Engineer: The target is a DsbA family protein from Streptomyces, with this sequence: MSDSSPARPAVVLDVWCELQCPDCRSALDDIRALRARYGDRLELRLRHFPLEKHKHAFAAAQAAEEAAEQGKVWPYVEAVLERVEELGREGEPFLVEVARELGLDAEEFDTALIDGRHILIVDADQAEGKAIGVTGTPTYVIGGERLDGGKSQEGLLRRIEETADRLLAEGTPTPTA

The starting design is a 64-residue minibinder: SEYEEFERFLRAVMKELKERYFYLRDQGASVEELEEQHRLMLEVGAELERNAKELKRREEARRQ

Predicted starting complex, target first:
């Protein structure tokens, strides 16, 4: 049996994302591939970038933060993105229902969506994204390099993997935000 | 009930406070101003949570 501690992540990958974005839904396969390939050697961090045109994106970002507090941020994000059209139609009730389906504390989710506890975190992420040149989602930042697909995401996964491999080979001690 | 009416009132206040937060942000308010507005939201949120727990306690008492 492995006795290894939780990861000593050598590389951080920031994923600037919002949960009502169809392009972020399309990126799920890449996210899953990255997680499978690198395990705990690559820490994927969700960074919020709610787009103004998506009515429920800000609420969904707050919901993702609540899921993070409850220890299931990526299962939550994936579940919401897989059903992105339901989010668009139903809004906050859908966000709470997904939490319930995942065994999270749905009552706490309902409260968190109402009381604004996560607004500053989401707003700070969005401001940071704008400051580093994020204009759409998904946008990846790894090793200080911003990567996005523009109009095509072909080859984006490979570019991320090449950068991650290089940084891991260099033994980069601490990626920082 | 009194608690149900209070919940509707607090939710309306919270909606207004959230709208004001985003208005201030869009007008370029300082971080300090946004933090102050957020503090007000957390105060109302705490009252919402207290009221919701009392409603739940009353419902549980009825089922016994």
């Amino acid at each position: 049996m492995s006795d290894s501690s939780p990861a000593r992540p050598a590389v951080v990958l920031d994923v600037w994302c919002e949960l009502q974005c169809p392009d972020c839904r399309s990126a799920l396969d890449d996210i899953r591939a990255l997680r499978a390939r690198y395990g705990d050697r690559l820490e994927l961090r969700l960074r919020h970038f709610p787009l103004e045109k998506h009515k429920h994106a800000f609420a969904a970002a707050q919901a993702a933060e609540e899921a993070a507090e409850q220890g299931k941020v990526w299962p939550y994000v994936e579940a919401v993105l897989e059903r992105v059209e339901e989010l668009g139609r139903e809004g906050e009730p859908f966000l709470v229902e997904v939490a319930r389906e995942l065994g999270l504390d749905a009552e706490e989710f309902d409260t968190a969506l109402i009381d604004g506890r996560h607004i500053l975190i989401v707003d700070a992420d969005q401001a940071e994204g704008k400051a580093i040149g994020v204009t759409g989602t998904p946008t990846y930042v790894i090793g200080g390099e911003r990567l996005d697909g523009g109009k095509s995401q072909e080859g984006l996964l490979r570019r991320i993997e090449e950068t991650a491999d290089r940084l891991l080979a260099e033994g980069t001690p601490t990626p920082t935000a | 009930s009194e608690y149900e009416e209070f919940e509707r009132f607090l939710r309306a206040v919270m909606k207004e406070l959230k709208e004001r937060y985003f208005y201030l942000r869009d007008q370029g308010a300082s971080v300090e101003e946004l933090e102050e507005q957020h503090r007000l939201m957390l105060e109302v949120g705490a009252e919402l949570e207290r009221n919701a727990k009392e409603l739940k306690r009353r419902e549980e008492a009825r089922r016994q």

Where do they meet?

Analyst: On a mostly helical patch of the target, with hydrophobic F58, I114, I119 and L120, acidic E107, D115 and D123, and a loop carrying G116 and R117. The binder presents two helices to it. All structures and binding outcomes here are computed, coming from predicted complexes and the scoring of their interfaces, with nothing measured.

Engineer: Each round is compared with the reference, the best design so far. What does M41V+E49R do to the starting design?

Analyst: It is predicted to stabilize the complex greatly, and becomes the reference. On binder helix 2, E49 sits near target E108, acid against acid. R49 instead forms a salt bridge with target D115 and rests on T111, despite the positive R117 nearby. Binder position 41 trades contact with target I119 for G116, while binder H38 gains contact with I119. Charge reversal plausibly suits this acidic patch, though either substitution could be responsible.

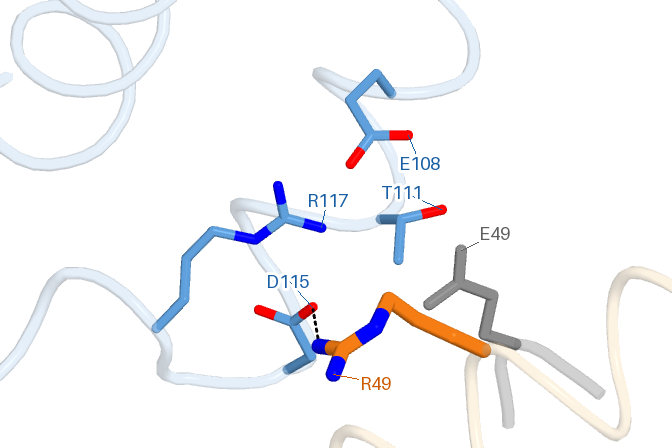
E49R beside target E108, T111, D115 and R117, with the old side chain gray, the new one orange and target residues blue. These views use one predicted model apiece and draw its polar contacts as dashes; the discussion ignores those that don't recur across predictions.

Engineer: And G45A+K56R, both on helix 2?

Analyst: That is far inferior by the score, so the reference stays. A45 presses on target D115, which glycine only grazes, and R56 keeps the lysine's salt bridge to target E107. Binder R49, however, switches its salt bridge from target D115 to E108. The added methyl may crowd D115 and disturb that pairing.

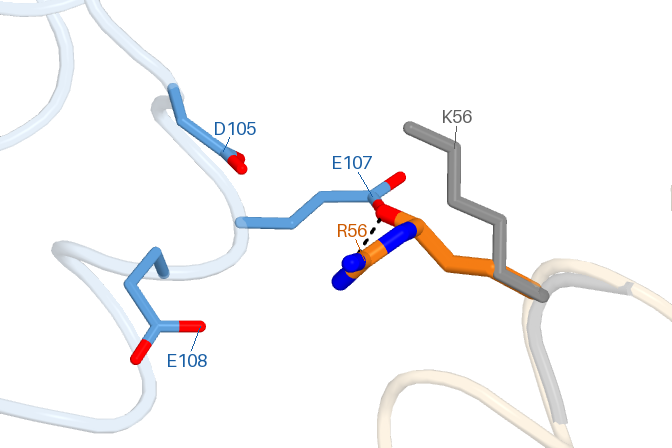
K56R near target D105, E107 and E108, with the old binder laid onto the new pose.

Engineer: What about L34R+G45K?

Analyst: The pair is predicted to destabilize the complex severely and is dropped. In the reference, binder L34 and G45 lie lightly against target D123 and D115. Positive charges might seem suited to those acids, but the variant cannot be placed reliably, so its contacts are unknown. Lysine may simply lack room.

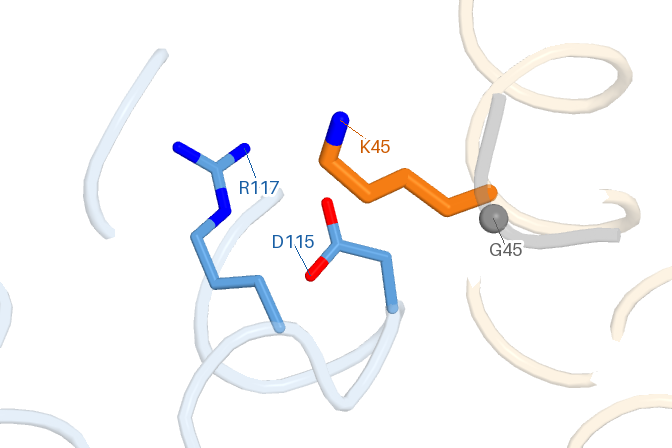
G45K with target D115 and R117.

Engineer: How does R11Y+R25M fare on helix 1?

Analyst: It is inferior by the score and is not kept. Y11 lies more fully against target I114 than arginine does. M25 still touches target D123, but a neutral side chain cannot keep R25's salt bridge. That loss may outweigh the added packing.

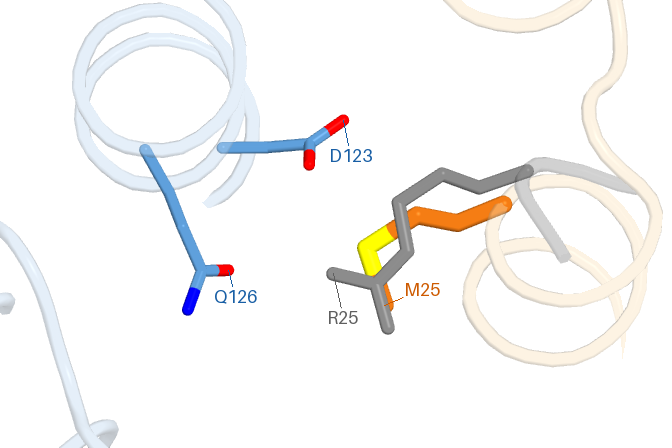
R25M with target D123 and Q126.

Engineer: What happens with L42F+G45L?

Analyst: A large destabilization is predicted, and the reference holds. Binder L42 normally leans on target R117, with G45 close to D115. Both substitutions add bulk facing that stretch, and no trustworthy pose emerges. Crowding is a reasonable guess, with no contacts to confirm it.

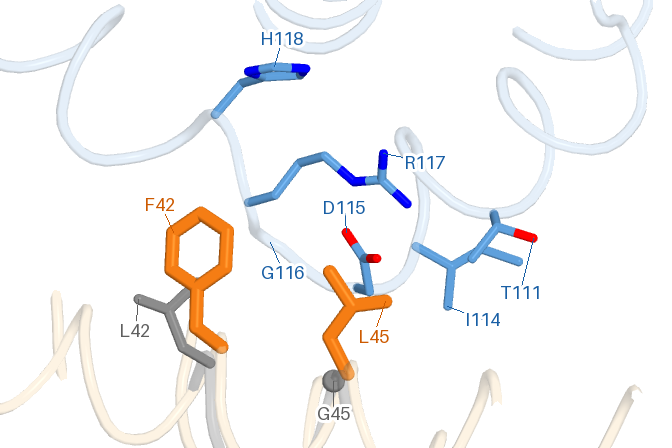
G45L+L42F laid onto the earlier design's pose, with target T111, I114, D115, G116, R117 and H118.

Engineer: And E35S+H38Q?

Analyst: By the score it is much inferior, so it is set aside. Binder H38 hydrogen-bonds to the backbone of target G116 and sits against I119 and L120. Q38 retains only L120, and S35 loses the glutamate's faint contact with that same residue. The histidine ring seems to combine a well-placed polar group with flat packing in a way glutamine does not.

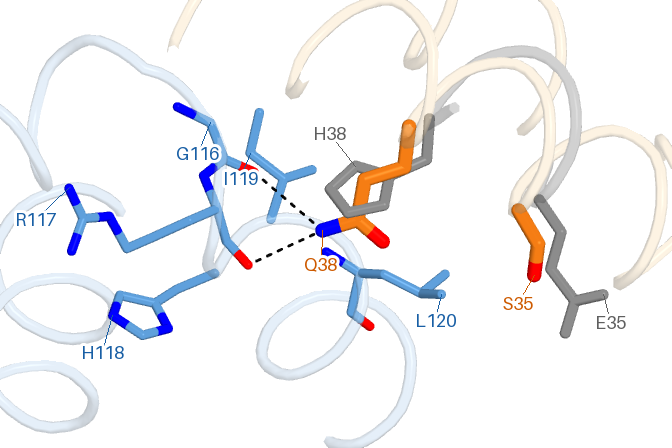
H38Q+E35S with target G116, R117, H118, I119 and L120.

Engineer: What comes of E35Y+G45H?

Analyst: It is predicted to destabilize the complex heavily and is discarded. Rings replace binder residues that only skim target L120 and D115, and the binder's placement becomes uncertain. Every replacement of G45 so far accompanies a large loss, suggesting a tight space, although each comes with a second substitution.

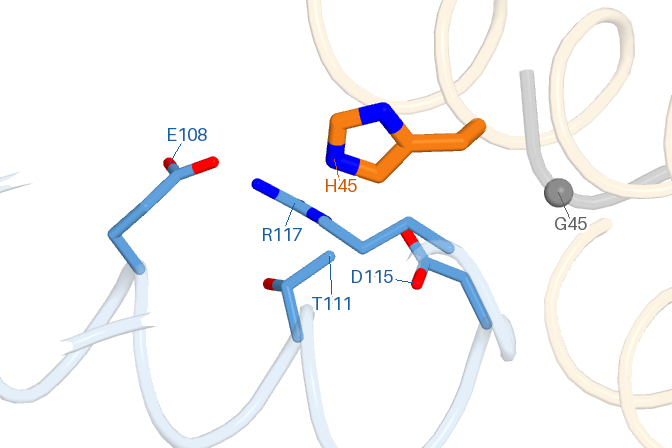
G45H with target E108, T111, D115 and R117.

Engineer: How about V41A+L48I?

Analyst: The reference stays, as this is far inferior by the score. I48 improves on leucine's marginal contact with target I114, and binder K18 gains a hydrogen bond to the backbone of target L113. But A41 gives up valine's packing on target G116 and merely brushes D115. Glycine leaves the target's backbone exposed, and alanine may be too short to cover it.

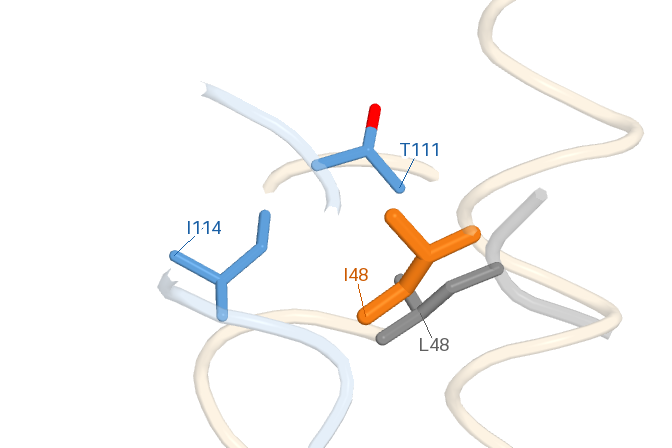
L48I with target T111 and I114.

Engineer: And V41S+K56R?

Analyst: This is predicted to destabilize the complex substantially and is not carried forward. S41 also leaves target G116 for a slight touch on D115, while R56 contacts target E107 without the salt bridge. Binder H38 loses both its hydrogen bond to target G116 and its contact with I119. Valine may help seat that neighboring histidine, though the effects cannot be separated.

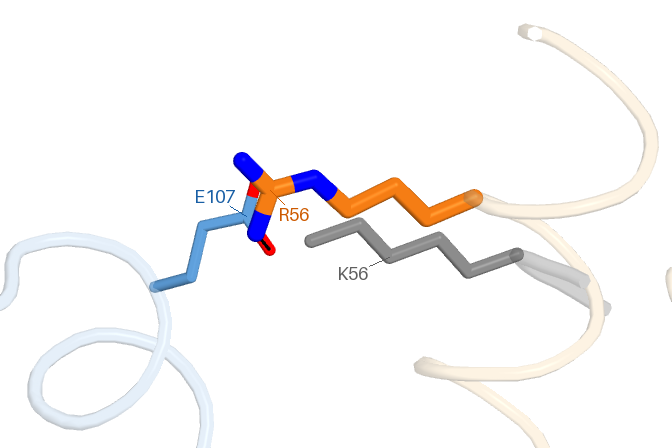
K56R with target E107.

Engineer: What does R11L+M14L do?

Analyst: It is superior by the score and becomes the reference, retaining V41 and R49. On binder helix 1, M14 contacts target D115, whereas L14 reaches both I114 and D115. L11 only grazes target I114, as arginine does. Leucine against isoleucine is a good hydrophobic match, so position 14 offers the visible explanation, but its share is not isolated.

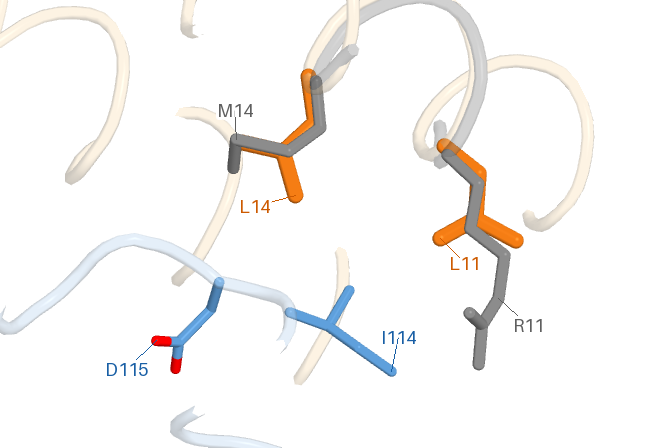
M14L+R11L with target I114 and D115.

Engineer: From that reference, what about F22A+K56S?

Analyst: The prediction is that it destabilizes the complex, so both are dropped. Binder F22 covers target F58 and I119, which alanine cannot reach. S56 exchanges the salt bridge to target E107 for a glancing contact. Either the hydrophobic cover or the charge pair could account for the loss.

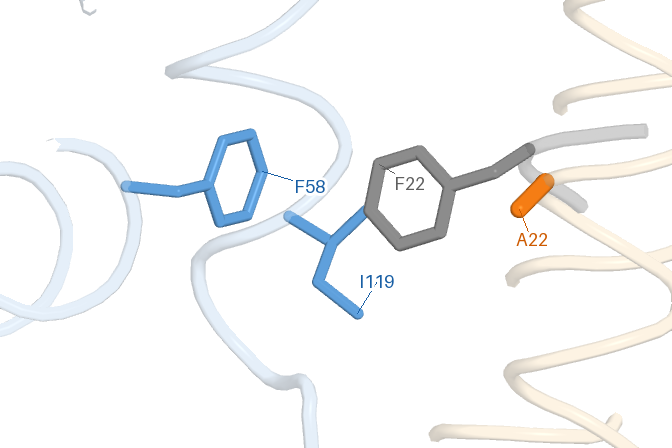
F22A with target F58 and I119.

Engineer: And F6Y+R39A?

Analyst: Predicted stability is essentially unchanged, and the reference stays. Neither binder position contacts the target consistently, before or after. Binder H38 slips off target I119, which suggests that this particular contact matters little.

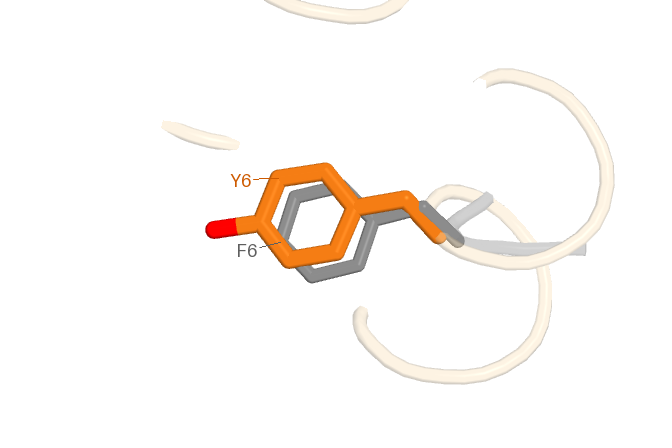
F6Y, with no target residue close enough to be drawn.

Engineer: How does L11I+R49I compare?

Analyst: It comes out inferior by the score and is not kept. I49 preserves the contact with target T111 but has no charge to pair with D115. I11 loses its light touch on target I114, and binder L14 and V41 come away from target D115 and G116, respectively. This fits a useful role for the arginine's charge, without proving it.

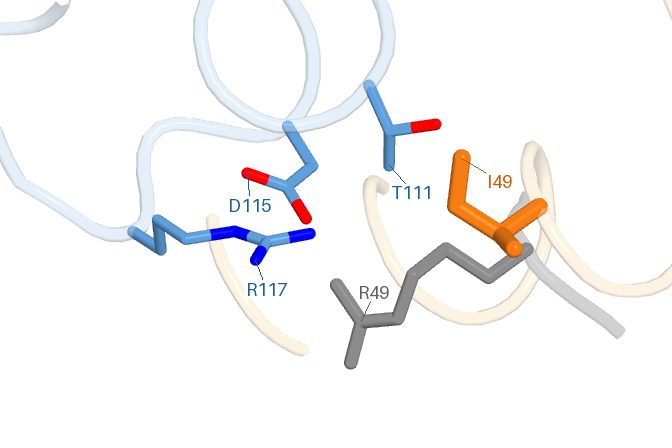
R49I with target T111, D115 and R117.

Engineer: What about E35K+L55I?

Analyst: It is about level by the score, leaving the reference in place. Binder position 35 just reaches target L120 with either charge, and position 55 has no lasting contact in either form. Both appear peripheral.

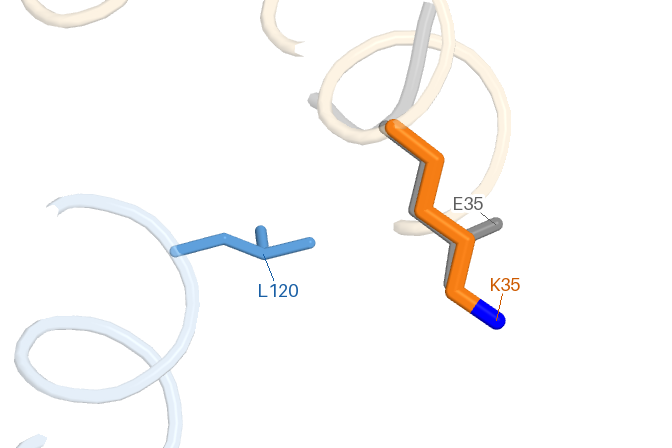
E35K with target L120.

Engineer: And L14I+L48E?

Analyst: That is predicted to destabilize the complex and is passed over. I14 keeps target D115 but loses I114, perhaps because isoleucine branches closer to the backbone. E48 also leaves target I114, only brushing T111, and adds negative charge near an acidic surface. Together they withdraw hydrophobic cover from I114.

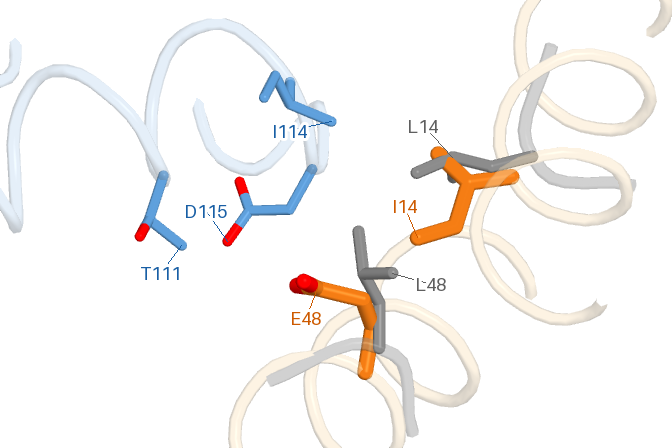
L14I+L48E with target T111, I114 and D115.

Engineer: What is the result for L34H+H38Q?

Analyst: It is greatly inferior by the score, and the reference holds. H34 loses leucine's slight contact with target D123. Q38 again keeps target L120 while losing I119 and the hydrogen bond to G116. Binder V41 and L42 also let go of the target loop. Two large losses with different partners implicate H38Q, though it never appears alone.

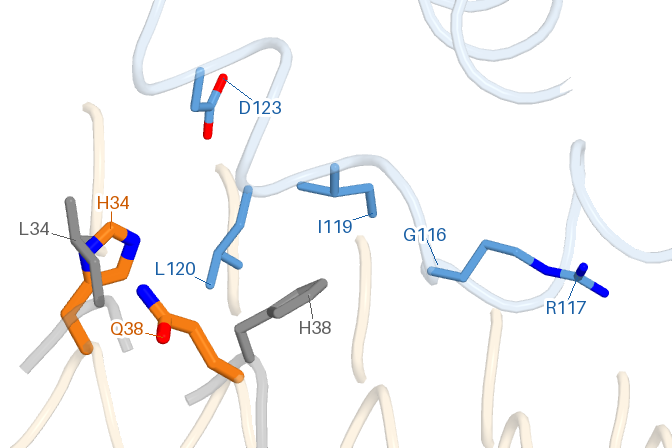
H38Q+L34H with target G116, R117, I119, L120 and D123.

Engineer: How about K18R+R25N?

Analyst: The predicted destabilization is large, so neither is kept. Binder K18 hydrogen-bonds to the backbone of target I114 and lies along I119. R18 keeps the charge but merely rests on I114, so shape probably matters here. N25 reduces the salt bridge with target D123 to a hydrogen bond. Binder L14 and V41 lose target D115 and G116 as well, suggesting a wider loosening.

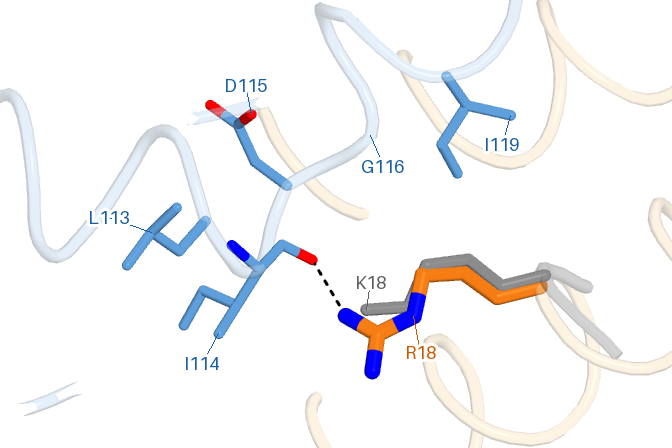
K18R with target L113, I114, D115, G116 and I119.

Engineer: And L11S+L14F?

Analyst: It is far inferior by the score and is dropped. S11 no longer reaches target I114, while F14 contacts both I114 and D115, as leucine does. Farther away, binder V41 loses target G116 and binder K56 loses its salt bridge to target E107. The local contacts hardly explain so large a loss, though the bigger ring may shift the binder.

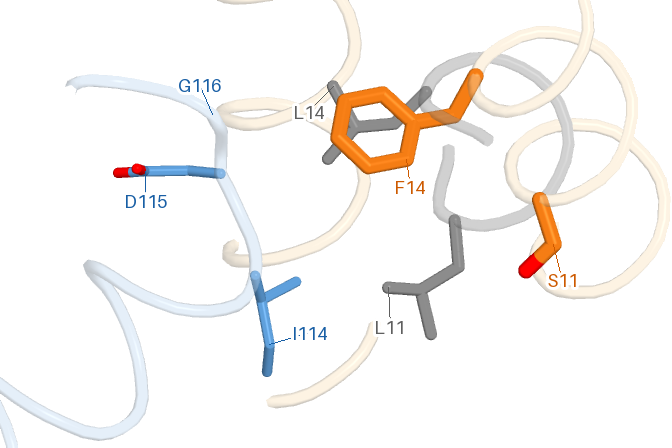
L14F+L11S with target I114, D115 and G116.

Engineer: Which design is best overall?

Analyst: The one carrying R11L+M14L+M41V+E49R. It is far superior to the start by the score, and its interface is predicted with confidence: SEYEEFERFLLAVLKELKERYFYLRDQGASVEELEEQHRLVLEVGAELRRNAKELKRREEARRQ

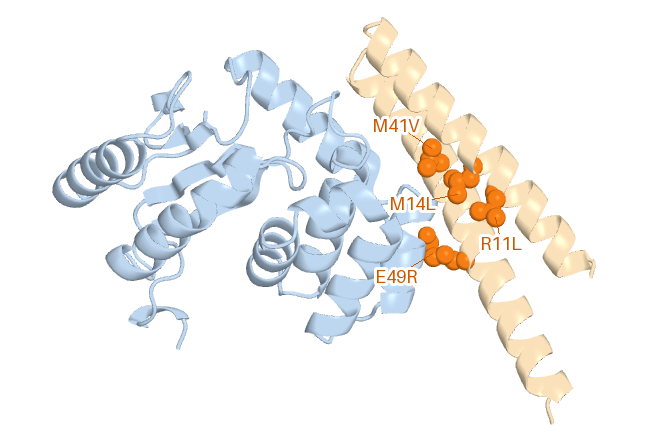
The whole final complex, with the target pale blue, the binder pale orange and side chains that differ from the start as orange spheres.

Engineer: What does this target want from a binder?

Analyst: The predictions favor fitted hydrophobic contacts, hydrogen bonds to its backbone and positive charges facing its acids, with the caveat that every substitution comes in a pair. On binder helix 1, that means L14 against target I114, K18 bonding to that residue's backbone, aromatic F22 over F58 and I119, and R25 paired with D123. Binder Y21 spans target I119, L120 and D123 but is never varied. On helix 2, they favor H38 and compact V41 at target G116, L42 on R117, R49 paired with D115 and K56 with E107.

They disfavor any side chain tried in place of binder G45, shrinking V41 or F22, glutamine at 38, isoleucine or phenylalanine at 14, and removing the charges at 25, 49 or 56. Keeping a charge may not suffice, since variants with arginine at 18 or 56 also fare poorly. Binder positions 6, 35, 39 and 55 appear more tolerant.